# Nanobody mutations against a glycine betaine/L-proline ABC transporter ATPase subunit

The target is the ATPase subunit of the glycine betaine/L-proline ABC transporter from Enterobacteriaceae.

Target sequence, possibly a single domain: MQAGDVTDQQPTITVQRSTPLQEAFATMDDNDMRSVTVVDEDGKPLGFVKRREARGATGRCEEMLHTFKVTGKAEENLRVVLSKLYEHNTVWMPIVDEEGRYSGEISQDYIADYLSSGRTRRRLNP

Starting nanobody, numbered sequentially rather than by an antibody scheme: QVQLQESGGGLVQAGGSLRLSCAASGRTIEYLAMGWFRKAPGKEREFVAAISASSGSTYYADSVKGRFAFSRDNAKNTVYLQMNSLKPEDTAVYYCVASAGDYARYDREVKYNYWGQGTQVTVSS

The two are predicted to dock like this:
Amino acid sequence: MQAGDVTDQQPTITVQRSTPLQEAFATMDDNDMRSVTVVDEDGKPLGFVKRREARGATGRCEEMLHTFKVTGKAEENLRVVLSKLYEHNTVWMPIVDEEGRYSGEISQDYIADYLSSGRTRRRLNP
Amino acid sequence: QVQLQESGGGLVQAGGSLRLSCAASGRTIEYLAMGWFRKAPGKEREFVAAISASSGSTYYADSVKGRFAFSRDNAKNTVYLQMNSLKPEDTAVYYCVASAGDYARYDREVKYNYWGQGTQVTVSS
């Protein structure tokens, strides 16, 4: 099972470097997220913004970027991705495709929920 | 929270035109990728069109390319789908969709996390 098999079942939730921090907060709040990936004009991850730091903040996302400790690739085996989380002492990381564009993200909690359900999780129901 | 409300559906003769509208509330559409999907009786829901948040580029299913035009009006917080040269095969419920991020797979419904309730389009022969 590749990381991309899991992330293909996720909605795309990112913000752009020029996105106002207030809008990034709204995105995270709407989706119950603690962080959101910031992408450039080509969809490549630049870093992330934290929800608590975006609350009531002015300015754009590029002004408050945190850097990723590690990234994964969609074609990587899920065991390799989980090993990267452990080795870099992080609970989540972005996954990129073969062009380096954001494809989703993986966390230990998300994978545990995915495996315990015994089936592919359906995306948000319209 | 984003709420999406479609309008502009109805009954039209083959060869005719309709313009669908999708008004958003709760958040500005300026930073959202938006799209349209449709569901015909007896068929799976299918992609119709998308517009990128970052570039404003539009993408279309092959079956509608050249006949449908997707546009965005940030001042009115509304997107439009102009549907020309309509065919009976276009008969469906049309759903407006949105996502906070851009994604190269605009034709995947799982990638959109905000959905309208749909508007019926019926094309008579």

Every structure and binding outcome here comes from computational prediction, and none has been measured.

## G101N

The first mutant puts asparagine in place of G101, a glycine in the binder's CDR3 loop that only grazes target T14. Predicted affinity falls sharply relative to the starting design, which remains the reference. The mutant cannot be placed reliably on the target, so there are no new contacts to interpret. Glycine needs little room and permits unusual backbone angles, and either property could matter here.

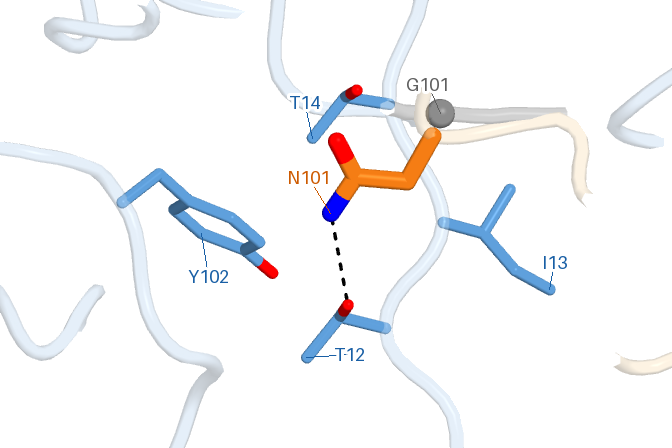
G101N beside target T12, I13, T14 and Y102, with the old side chain in gray, the new one in orange and target residues in blue. Dashes in these pictures mark polar contacts in a single prediction; the text follows the consensus of the predictions, so the two can differ.

## K111Y

Binder K111, also in CDR3, hydrogen-bonds to the target backbone at T7 and Q10. Changing it to tyrosine brings a large fall in predicted affinity, and lysine stays. Again, no trustworthy bound arrangement emerges. Lysine's flexible chain ends in a charged group well suited to backbone carbonyls, a fit that a rigid ring probably cannot reproduce.

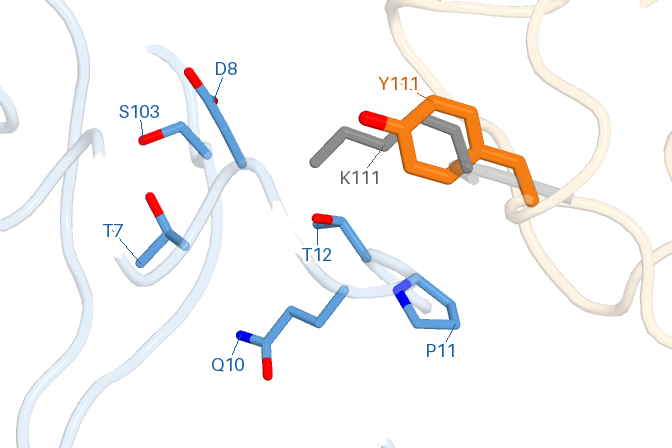
K111Y with target T7, D8, Q10, P11, T12 and S103.

## A100Y

This mutation replaces a CDR3 alanine, which rests against target T27, with tyrosine. Predicted affinity rises, and the mutant becomes the reference.

Y100 lies against target I13 as well as the helical T27, and its backbone hydrogen-bonds to that of target T14. Nearby, binder A104 gains a backbone pairing with target Y102 and contact with target D97. Binder S54 trades target Q16 for E41, binder R27 stops packing against T27, and binder N113 loses its hydrogen bond to target N31. The larger side chain plausibly fills space beside the helix and seats CDR3 well enough to outweigh those losses.

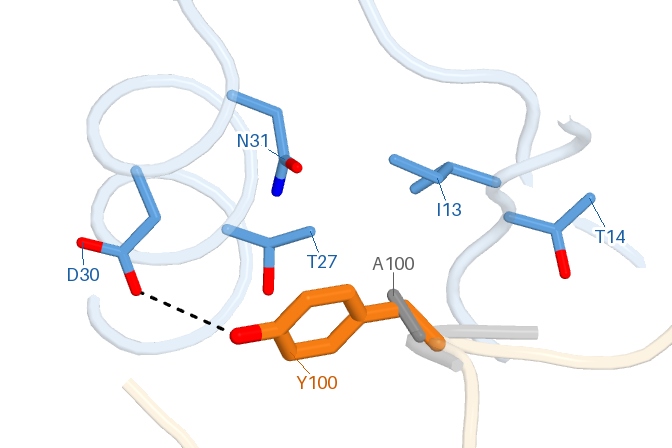
A100Y with target I13, T14, T27, D30 and N31.

## Y103F

In CDR3, Y103 leans on target T12 and Y102. Phenylalanine keeps its ring but lacks the hydroxyl. With this change predicted affinity rises, so Y103F joins A100Y in the reference. F103 retains the T12 contact and adds none, leaving the gain unexplained by contacts alone. One possibility is that the hydroxyl was partly shielded from water without a good bonding partner.

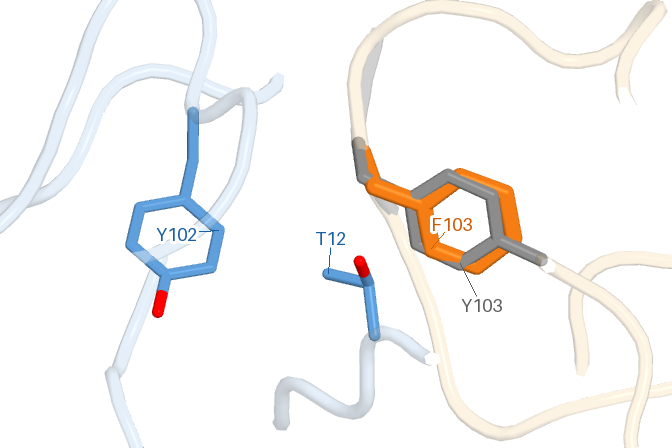
Y103F with target T12 and Y102.

## G101Y

In the current reference, the backbone of binder G101 hydrogen-bonds to target T14 and Q16. When tyrosine takes its place, predicted affinity falls steeply, and the mutation is dropped.

Y101 contacts target T12 and Y102 and hydrogen-bonds to the latter's backbone, while binder F103 reaches target V39 and D42. However, binder D102 loses its bond to T14, and binder Y100, though still bonded to T14, no longer pairs with its backbone. Taken with G101N, this suggests that a side chain at 101 disturbs the loop's close fit, even when it makes contacts of its own.

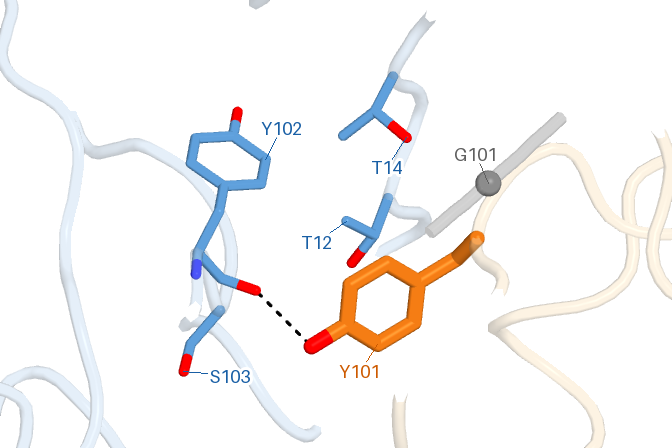
G101Y with target T12, T14, Y102 and S103.

## K111L

Binder K111 now hydrogen-bonds to target T12 and to the backbone of target T7, Q10 and S103, while lying against D8 and T12. Substituting leucine makes predicted affinity fall far below the reference, which is retained. The mutant's position on the target is uncertain. Leucine offers hydrocarbon surface but no side-chain donor, so loss of the polar network is the likely cause.

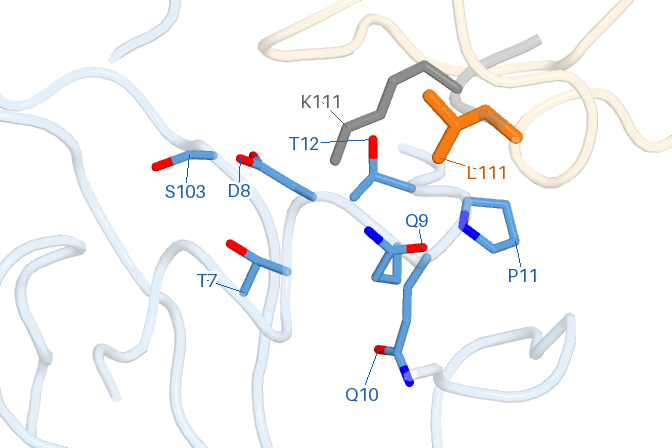
K111L with target T7, D8, Q9, Q10, P11, T12 and S103.

## S99G

S99 in CDR3 makes only glancing contact with target T12 and I13, and this mutant reduces it to glycine. The result is a rise in predicted affinity, and the reference now carries S99G, A100Y and Y103F. G99 has no consistent target contact, and binder R27 loses its packing against target A26, so the contacts do not account for the improvement. Extra backbone freedom may help the neighbouring Y100 settle.

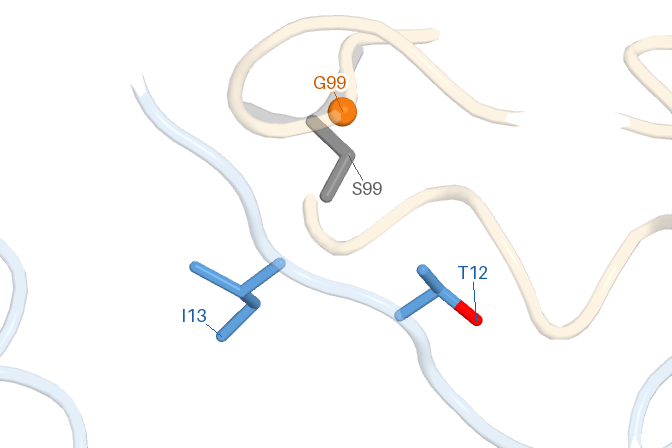
S99G with target T12 and I13.

## S55R

Arginine replaces S55, a CDR2 serine that just brushes target E41. Predicted affinity is essentially unchanged, and the reference keeps serine. R55 lies against E41 and forms a salt bridge with target D42. The attraction may only repay the cost of restraining a long side chain and drawing the charges out of water.

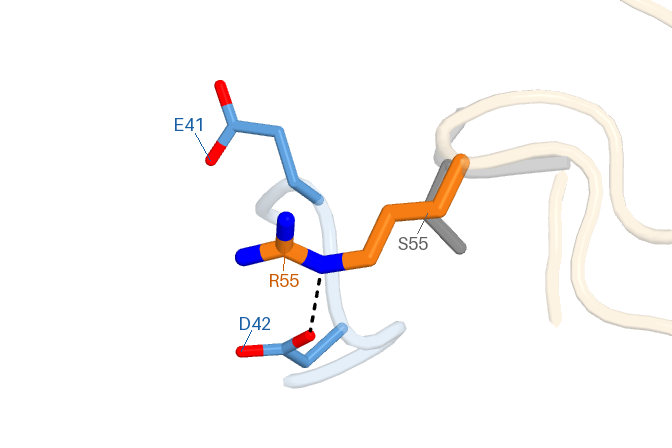
S55R with target E41 and D42.

## R27Y

In CDR1, R27 forms salt bridges with E23 and D30 on the target helix and hydrogen-bonds to target T27. With tyrosine here, predicted affinity falls, so arginine is kept. Y27 hydrogen-bonds to E23 and T27, and the backbone of binder E30 gains a bond to target Q16. These bonds apparently cannot replace a positive charge beside the acidic helix.

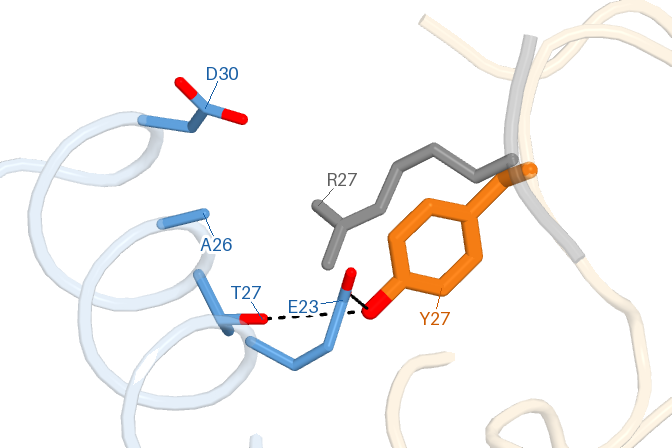
R27Y with target E23, A26, T27 and D30.

## S54A

S54 in CDR2 sits against target E41, and mutation to alanine removes its hydroxyl. Predicted affinity holds about level, and the change is not carried forward. A54 makes the same contact, which suggests that the hydroxyl contributes little.

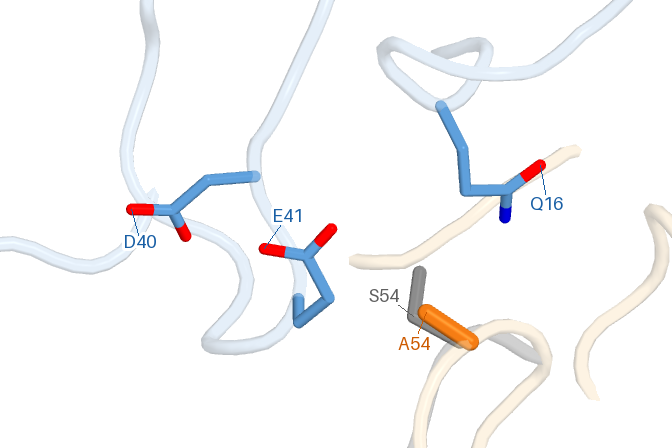
S54A with target Q16, D40 and E41.

## N113K

Near the end of CDR3, N113 lightly touches target I13 and N31. Exchanging it for lysine leaves predicted affinity much as it was, and the reference stands. K113 hydrogen-bonds to N31, but that bond may be worth little more than the ones these groups would otherwise make with water.

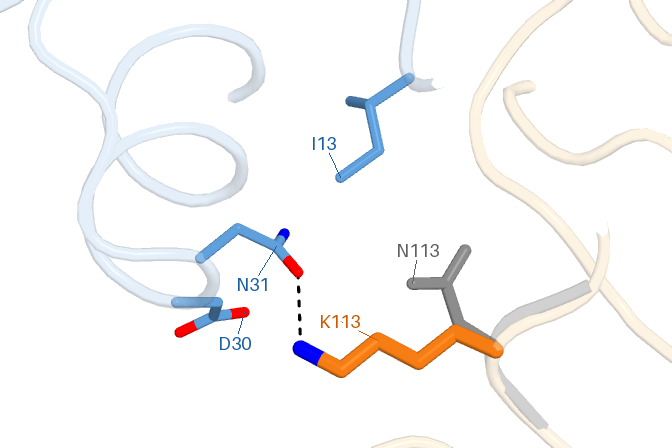
N113K with target I13, D30 and N31.

## K111H

This mutant puts histidine in place of binder K111, which bonds to target T12 and the backbone of target T7, Q10 and S103. Predicted affinity falls heavily, and lysine remains.

H111 contacts target P11 and T12 and hydrogen-bonds to the T12 backbone, but the wider network disappears, as does the pairing of binder A104 with target Y102. New contacts, including a salt bridge from binder R108 to target D8, do not compensate. Tyrosine, leucine and histidine all lack lysine's combination of flexible reach and steady positive charge, which this site seems to need.

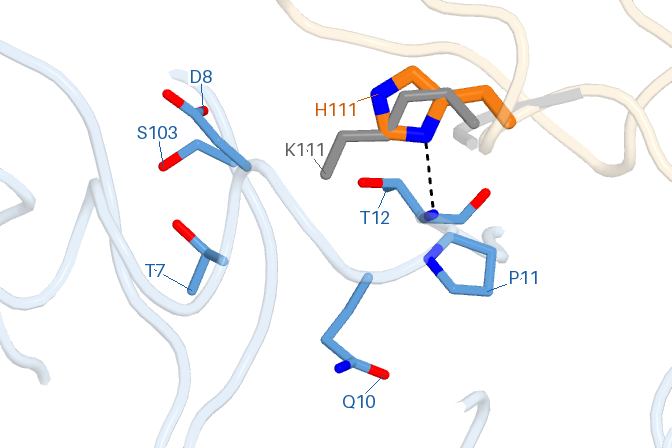
K111H with target T7, D8, Q10, P11, T12 and S103.

## R27L

Leucine is substituted for binder R27, the polar partner of target E23, T27 and D30. A fall in predicted affinity follows, and the mutant is set aside. L27 makes no lasting contact with the target. Since tyrosine also lowers predicted affinity despite forming hydrogen bonds, the missing charge is the simplest shared explanation.

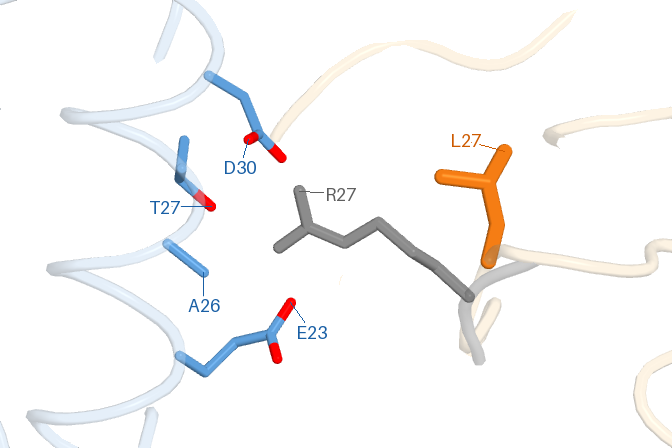
R27L with target E23, A26, T27 and D30.

## R108P

R108 in CDR3 hydrogen-bonds to the backbone of target D8. On mutation to proline, predicted affinity falls sharply, leaving the reference in place. No dependable complex is predicted. Proline cannot donate a hydrogen bond and also restricts the backbone, and this mutant alone cannot separate a lost bond from a distorted loop.

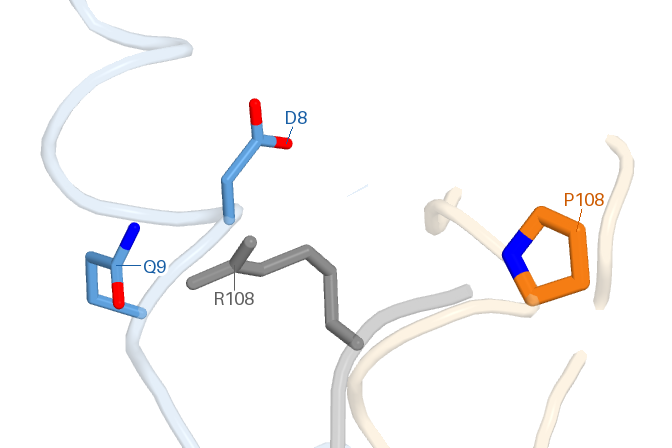
R108P laid onto the reference's pose, with target D8 and Q9.

## S54G

Here glycine removes the binder S54 side chain that rests on target E41. Predicted affinity hardly moves, and serine is retained. G54 only skims target Q16 and E41, but other contacts appear, including a backbone pairing between binder S55 and E41. Together with S54A, this suggests that the side chain at 54 is dispensable.

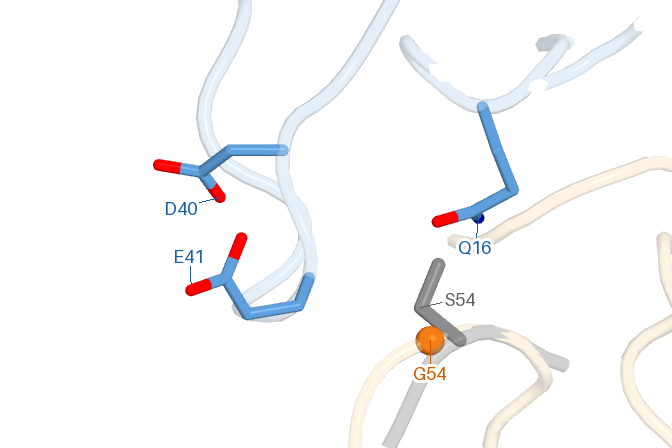
S54G with target Q16, D40 and E41.

## Y100T

Binder Y100 lies against target I13 and T27 and pairs with the backbone of target T14. Replacing it with threonine causes a steep fall in predicted affinity, so tyrosine stays. T100 still touches I13 and bonds to the T14 backbone, but it misses T27 and the binder shifts. In CDR1, R27 loses its salt bridge with target D30, and Y31 loses contact with target E23. The ring therefore seems to help position the whole binder, consistent with its advantage over alanine.

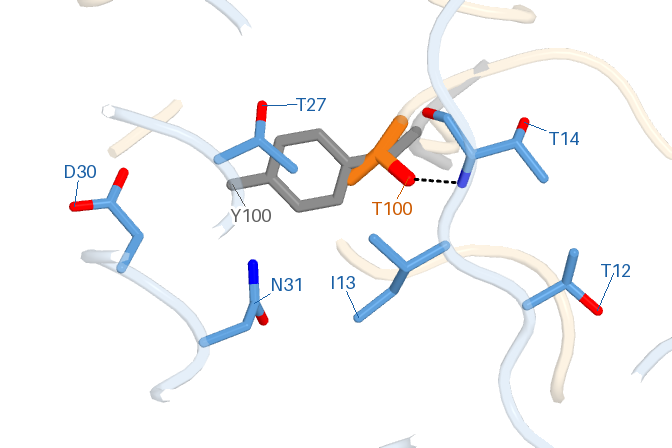
Y100T with target T12, I13, T14, T27, D30 and N31.

## Y31R

Y31 in CDR1 covers target T19, P20 and E23. With arginine in its place, predicted affinity stays about the same, and the reference is unchanged. R31 contacts target Q16, T19 and E23 and forms a salt bridge with E23, while binder R27 loses its own bridge to that residue. The arginines appear to trade a partner, with little net benefit.

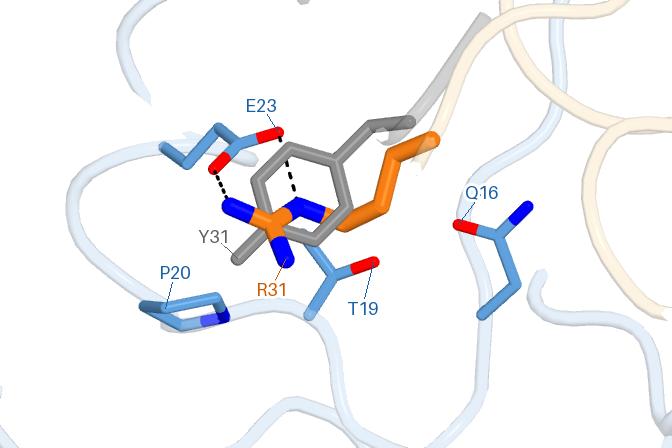
Y31R with target Q16, T19, P20 and E23.

## The final design and what the predictions favor

The best design combines S99G, A100Y and Y103F. Its interface is confidently modelled, and its predicted affinity is far above that of the start.

Final sequence: QVQLQESGGGLVQAGGSLRLSCAASGRTIEYLAMGWFRKAPGKEREFVAAISASSGSTYYADSVKGRFAFSRDNAKNTVYLQMNSLKPEDTAVYYCVAGYGDFARYDREVKYNYWGQGTQVTVSS

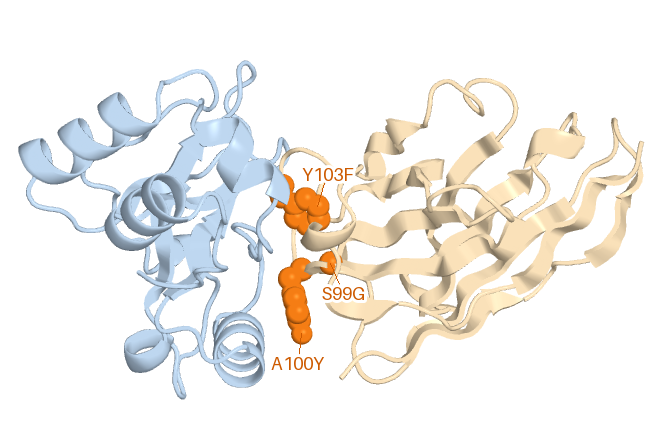
The whole final complex, with the target in pale blue, the binder in pale orange and side chains that differ from the start as orange spheres.

The predictions favor a binder whose CDR3 follows the target backbone closely, with binder residues 100 to 102 bonding to target T14 and binder A104 pairing with target Y102. Within CDR3, they favor glycine at 99 and 101, a tyrosine at 100 that spans target I13 and T27, and phenylalanine over tyrosine at 103, against target T12.

They also favor positive side chains at particular binder positions: K111 for the target backbone at T7, Q10 and S103, R108 for the backbone of target D8, and R27 for the target's acidic E23 and D30. The case for R108 is less certain because only proline is tested there. Binder R105 and V110 also contact the target's D8 to P11 stretch, but their preferences are untested.

Binder positions 31, 54, 55 and 113 tolerate the substitutions tried, with no clear predicted gain even from a new salt bridge or hydrogen bond. The predictions argue against adding bulk at 101, shrinking Y100, removing the charge at 27, placing proline at 108 or replacing K111.